# Ranking nanobody variants against MntR

The target is MntR, a manganese-responsive transcriptional regulator from Bacillota. The site covers two helical stretches toward its C-terminal end and the loops that follow them.

Target sequence: MQMNESAENYLETILILSKRLPVVRSVDIAAEMNFKKSSISVAMKHLRENGYIKVSEAGFITLTKRGLSIAEMIYERHTFLTGWLTALGVDHETAAKDACRMEHVISPDSFAAIKHFVTKSGPEH

Starting nanobody: QLQLVESGGGLVQAGGSMRLSCAASRNTLRLYVGWHRQAPGKQRELVAKILGSYTDYADSVKGRFTISRDNTKNTVYLQMNSLKVEDTAVYYCAAFNVVTGRAYWGQGTQVTVSS

Here is the predicted structure of the unmutated complex.
């Protein structure tokens, strides 16, 4: 649903930023997503209250074990689907855009099936 | 036709590091590329794979090995750290075209980890 997809995007963005930045703050998320500060504040409160993130007194955002699990799942879907579509001949920008749409709506069973088919058909095993 | 040439293998002490290179005769960005290894008397196993920016690893090497790509040199690398004696094997680079199903293999490079 809309809130679940939005929450997944925030968690993935926090993960991506944590790979580039020493700390992640609300301003970093707002800049990355080009969203208003008020929207970020509401989203962060929701994520914190549901146990997906922690926010330090200094405003540093970290993923909980629960939040990290979701962020890693979405990140794997994004990178795999982008790579697969590109290998099928789709231009990279289109592949990334379509992967971004697909990663939230595809079922775990369907994603696993596609991943297994592609990896099983590759060079050995 | 795509040709793959591995290099960088050799003898290394346990705990050491080594980087393998797989030079391709053309761009591999649209190919599924993997490093495989075969120890004496054992079946060949997939060690690491890369497809675009997607990477994945065998459990036995996670956290120690890193696969990467330099598209300007048409080269895929395997950085191997914290090497163990059980990593001793012939390492093969392989590429797979997901559209045609065609696979390409390198000649292999020997990695020997001494205790």
């Amino acid at each position: 649903m809309q809130m679940n997809e939005s929450a997944e995007n925030y968690l993935e963005t926090i993960l991506i930023l944590s790979k580039r930045l020493p700390v992640v703050r609300s301003v970093d998320i707002a800049a990355e997503m080009n969203f208003k500060k008020s929207s970020i504040s509401v989203a962060m409160k929701h994520l914190r209250e549901n146990g997906y993130i922690k926010v330090s007194e200094a405003g540093f955002i970290t993923l909980t074990k629960r939040g990290l699990s979701i962020a890693e799942m979405i990140y794997e879907r994004h990178t795999f689907l982008t790579g697969w579509l590109t290998a099928l001949g789709v231009d990279h920008e289109t592949a990334a855009k379509d992967a971004c749409r697909m990663e939230h709506v595809i079922s775990p069973d369907s994603f696993a099936a596609i991943k297994h088919f592609v990896t099983k058909s590759g060079p050995e095993h | 036709q795509l040709q793959l040439v591995e290099s960088g293998g050799g003898l290394v002490q346990a705990g050491g590091s080594m980087r393998l290179s797989c030079a391709a005769s053309r761009n591999t960005l649209r190919l599924y590329v993997g490093w495989h290894r075969q120890a004496p008397g054992k079946q060949r196993e997939l060690v690491a794979k890369i497809l675009g920016s997607y990477t994945d690893y065998a459990d036995s090497v996670k956290g120690r090995f890193t696969i990467s790509r330099d598209n300007t040199k048409n080269t895929v690398y395997l950085q191997m750290n914290s090497l163990k004696v059980e990593d001793t094997a012939v390492y093969y680079c392989a590429a797979f075209n997901v559209v045609t199903g065609r696979a390409y293999w390198g000649q292999g490079t020997q990695v020997t980890v001494s205790s």

All structures and binding effects here are computed by a prediction model, so treat them as plausible guesses rather than measurements. Each variant is built on the current lead and compared with it. Changes always refer to the nanobody, and numbering runs sequentially along each chain, without an antibody scheme.

## 1. V98W

V98, in CDR3, rests against MntR's A87. From what the model says, V98W likely diminishes binding. The variant cannot be placed reliably on the target, perhaps because an indole is too bulky this close to the helix. The starting design remains the lead.

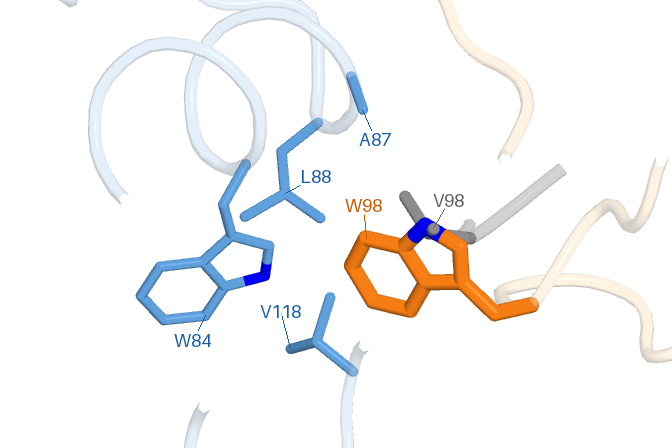
V98W beside MntR's W84, A87, L88 and V118, with the old side chain gray, the new one orange and target residues blue. Throughout, dashed lines are the polar contacts of just the one model drawn; the description keeps to bonds found in a majority of the models.

## 2. G52Q+A95E

G52 in CDR2 grazes MntR's G83, while A95 in CDR3 grazes its P123. Predicted binding is diminished by G52Q+A95E. No dependable pose emerges. Either longer, polar side chain might crowd its surroundings, but their effects cannot be separated, and both are dropped.

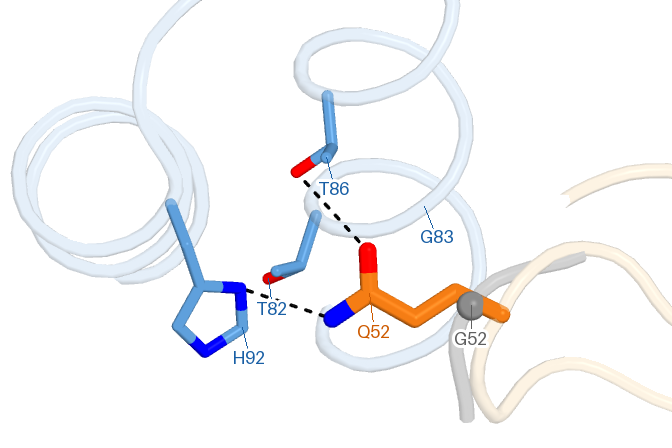
G52Q with MntR's T82, G83, T86 and H92.

## 3. L51F+F96L

L51 in CDR2 sits against MntR's G83 and W84, and F96 in CDR3 lies along its S121, G122 and P123. Applying L51F+F96L is expected to yield a looser binder. The modelled placement is uncertain. Phenylalanine may fit the helix poorly, or leucine may cover less of the loop. Neither is kept.

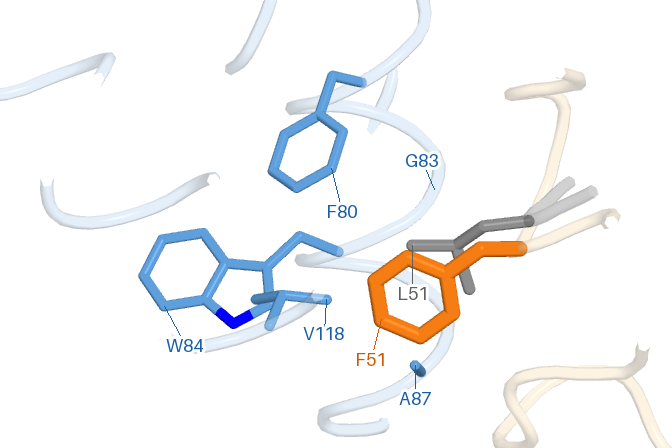
L51F with MntR's F80, G83, W84, A87 and V118.

## 4. Y54W

Y54, in CDR2, contacts E76, T79 and F80 on an MntR helix. With Y54W, predicted engagement of the target intensifies.

Tryptophan keeps those contacts, hydrogen bonds to E76 and reaches MntR's K115 and T119. The nanobody's L51 also gains contact with the target's F80. The larger ring probably helps by spanning both helices while offering its NH to the glutamate. This variant becomes the current lead.

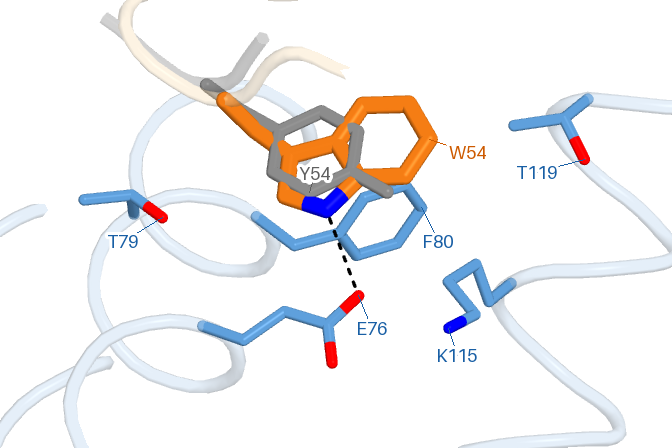
Y54W with MntR's E76, T79, F80, K115 and T119.

## 5. F96R

In the current lead, F96 leans only on MntR's S121. The F96R variant should bind more tightly than that lead.

Arginine stays against S121 and adds a hydrogen bond to it. A flexible donor plausibly suits this polar loop better than a phenyl ring does. F96R is carried forward alongside Y54W.

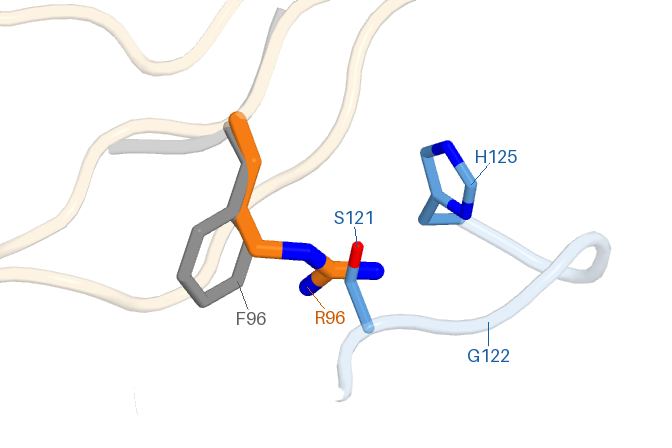
F96R with MntR's S121, G122 and H125.

## 6. Y32N

Y32, in CDR1, lies against MntR's T119. The model suggests that Y32N weakens binding. Asparagine still touches T119, and the nanobody's K49 now meets that threonine too, hydrogen bonding to its side chain and backbone. Those bonds apparently fail to make up for the lost nonpolar surface, so tyrosine stays.

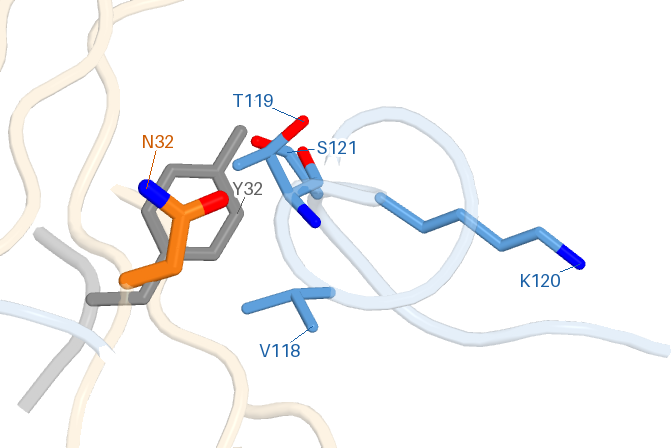
Y32N with MntR's V118, T119, K120 and S121.

## 7. L29W+W54N

L29 in CDR1 touches MntR's T86, while W54 bridges the two helices and bonds to the target's E76. Computed binding is greatly diminished by L29W+W54N. The model finds no convincing arrangement. Losing the bridging indole is a likely cause, though extra bulk at position 29 could contribute. The lead is unchanged.

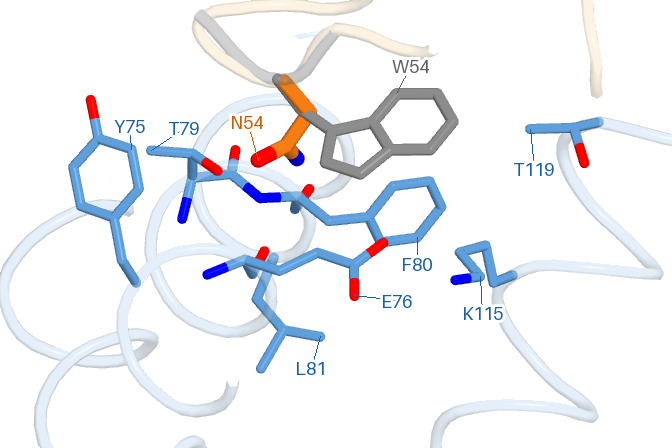
W54N, laid onto the earlier design's pose, with MntR's E76, T79, F80, K115 and T119.

## 8. G52D

G52 makes only glancing contact with MntR's G83. G52D yields a binder predicted to be about equivalent to the current lead. Aspartate settles against G83 and hydrogen bonds to the target's H92, but the cost of desolvating a carboxylate may cancel that gain. Glycine is retained.

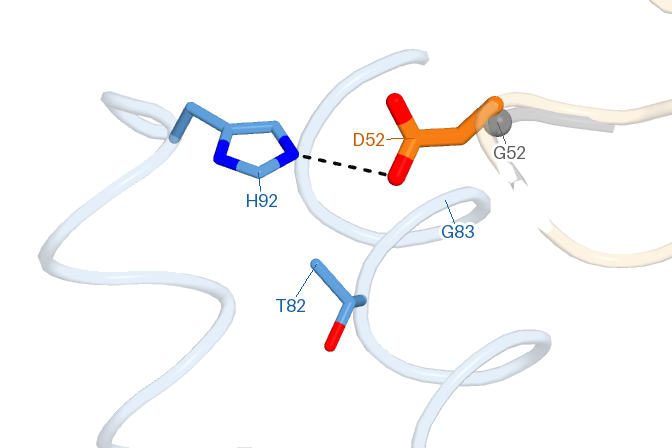
G52D with MntR's T82, G83 and H92.

## 9. S53K

S53, in CDR2, just brushes MntR's T79. With S53K, modelled engagement wanes. Lysine makes equally little contact, so the contacts do not explain the loss. An unfavorable charge effect is possible, and the change is dropped.

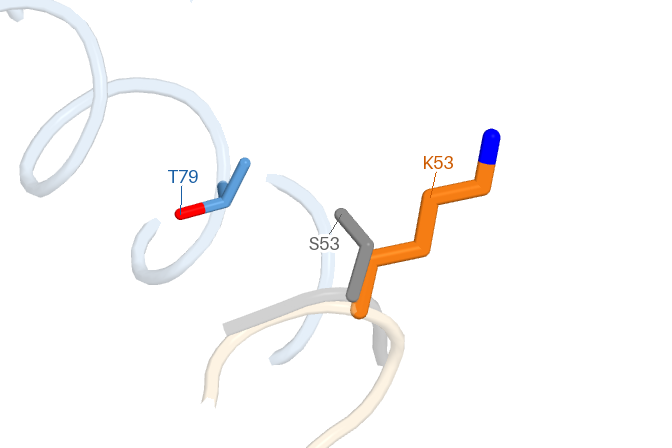
S53K beside MntR's T79.

## 10. R30Y

R30, in CDR1, rests on MntR's A87 in the current lead. The R30Y variant should bind far less tightly. It has no trustworthy pose to inspect. In the starting design, arginine hydrogen bonds to the backbone of the target's T86 and G89, so its reach and positive charge may suit the carbonyls at this helix end. Arginine stays.

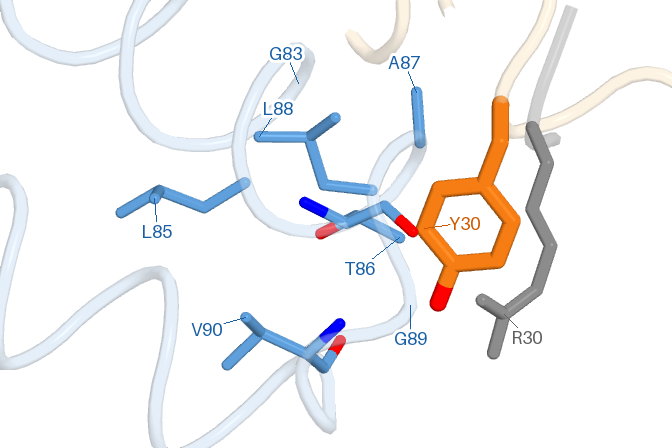
R30Y, laid onto the earlier design's pose, with MntR's T86, A87, L88 and G89.

## 11. Y32T

This variant replaces Y32, which covers MntR's T119, with threonine. From what the model says, Y32T likely diminishes binding. Threonine keeps that contact and bonds to the backbone of MntR's V118, while the nanobody's K49 bonds to the backbone of T119. As with asparagine, extra hydrogen bonds seem a poor trade for a larger, less polar side chain. The change is not kept.

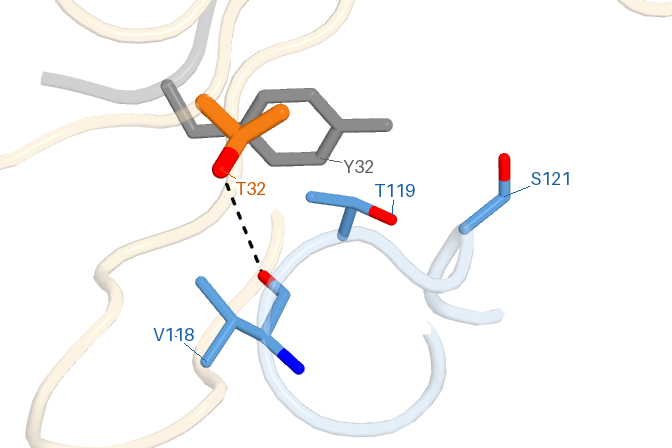
Y32T with MntR's V118, T119 and S121.

## 12. L29F

L29 sits against MntR's T86. Predicted binding is essentially unaffected by L29F. Phenylalanine holds that contact and extends to the target's H92, which may be too peripheral to add much. The lead keeps leucine.

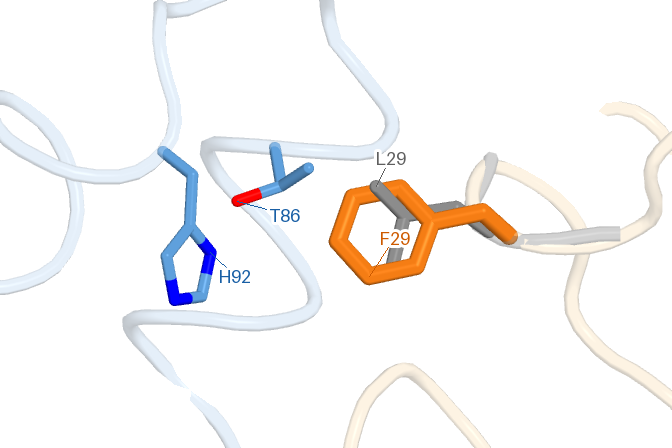
L29F with MntR's T86 and H92.

## 13. W54Y

W54 touches MntR's E76, T79, F80, K115 and T119, with a hydrogen bond to E76. Applying W54Y is predicted to yield a much looser binder. Tyrosine still meets E76, T79 and F80, but loses the bond and the reach to the other helix. This single reversal supports the idea that the indole anchors the interface, and tryptophan stays.

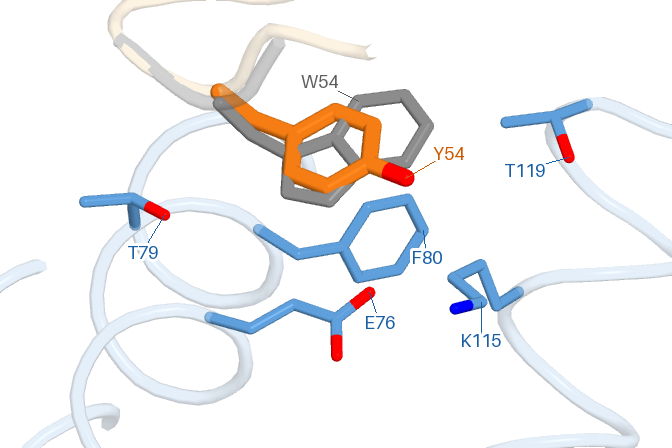
W54Y with MntR's E76, T79, F80, K115 and T119.

## 14. S53Q+R96S

S53 skims MntR's T79, and R96 hydrogen bonds to its S121. With S53Q+R96S, computed engagement falls sharply. Glutamine lies against T79, serine contacts the target's G122 instead of S121, and the nanobody shifts position. Losing arginine's reach is a plausible cause, although neither change is tested alone. Both are dropped.

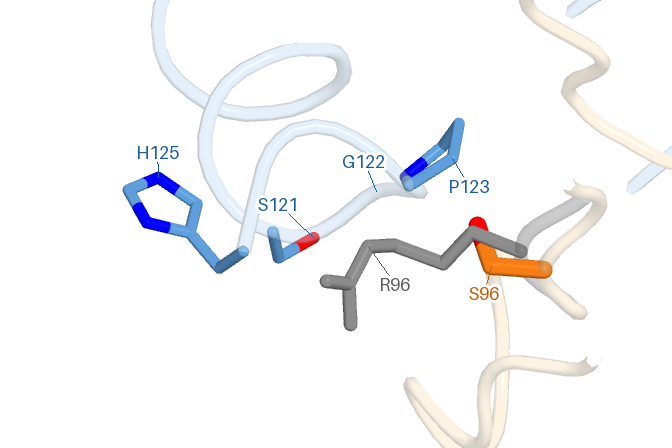
R96S with MntR's S121, G122, P123 and H125.

## 15. W54H+A103H

W54 spans both target helices, whereas A103 in CDR3 has no consistent contact with MntR. The W54H+A103H variant should bind far less tightly than the current lead.

H54 hydrogen bonds to MntR's T79 and touches its F80, but loses E76, K115 and T119. On the nanobody, H103 finds no steady partner, while D56 gains a salt bridge to the target's K115. The smaller ring at position 54 probably gives up more than the new polar contacts return, though an indirect effect of H103 is possible. Neither change is kept.

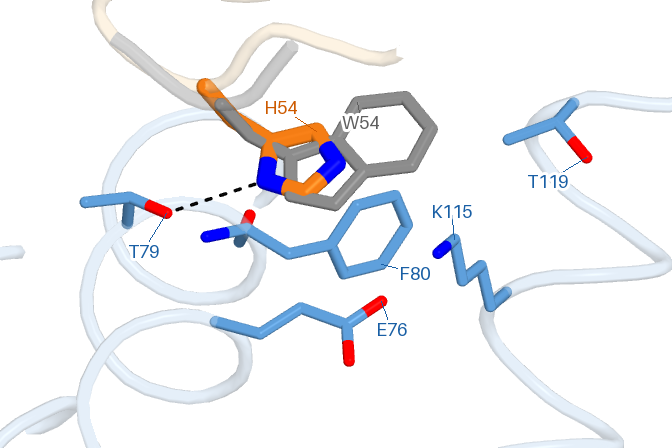
W54H with MntR's E76, T79, F80, K115 and T119.

## 16. Y32L+S53E

Y32 lies on MntR's T119, and S53 scarcely reaches its T79. According to the model, Y32L+S53E likely enhances binding.

Leucine preserves the T119 contact, and glutamate makes fuller contact with T79. Elsewhere, the nanobody's R30 picks up MntR's T86, and its V98 picks up MntR's V118. Leucine may supply nonpolar surface in a compact shape that lets neighboring loops settle, while glutamate adds reach without lysine's positive charge. Neither can be credited alone, and both are carried forward.

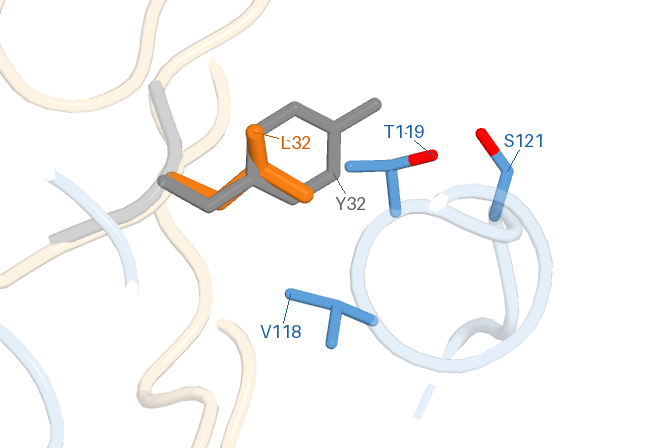
Y32L with MntR's V118, T119 and S121.

## The best design and what MntR wants

The top-ranked design is Y32L+S53E+Y54W+F96R. It is predicted to bind far better than the start, with moderate confidence in the modelled interface.

Final sequence: QLQLVESGGGLVQAGGSMRLSCAASRNTLRLLVGWHRQAPGKQRELVAKILGEWTDYADSVKGRFTISRDNTKNTVYLQMNSLKVEDTAVYYCAARNVVTGRAYWGQGTQVTVSS

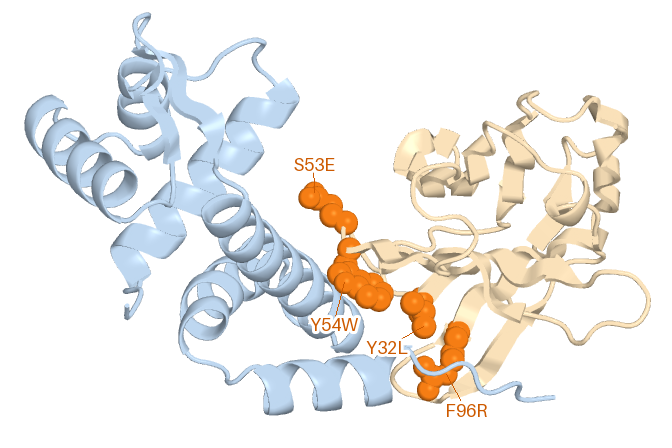
The final complex, with MntR pale blue, the nanobody pale orange and the side chains that differ from the start as orange spheres.

Above all, the predictions favor tryptophan at nanobody position 54, where it spans both helices and bonds to MntR's E76. They also favor long hydrogen bond donors at positions 30 and 96. In the final model, these arginines bond to the backbone of the target's T86 and V118, respectively.

Moderately sized nonpolar side chains fill out the interface: L51 on MntR's F80, G83 and W84, V98 on its V118, and V99 on its L88. Leucine at 32 and glutamate at 53 are favored as a pair, against the target's T119 and T79.

The predictions argue against smaller side chains at 54, small polar ones at 32, tyrosine at 30, lysine at 53 and tryptophan at 98. Reaching for MntR's H92 brings no clear computed gain, and added hydrogen bonds appear most useful when the existing packing is preserved.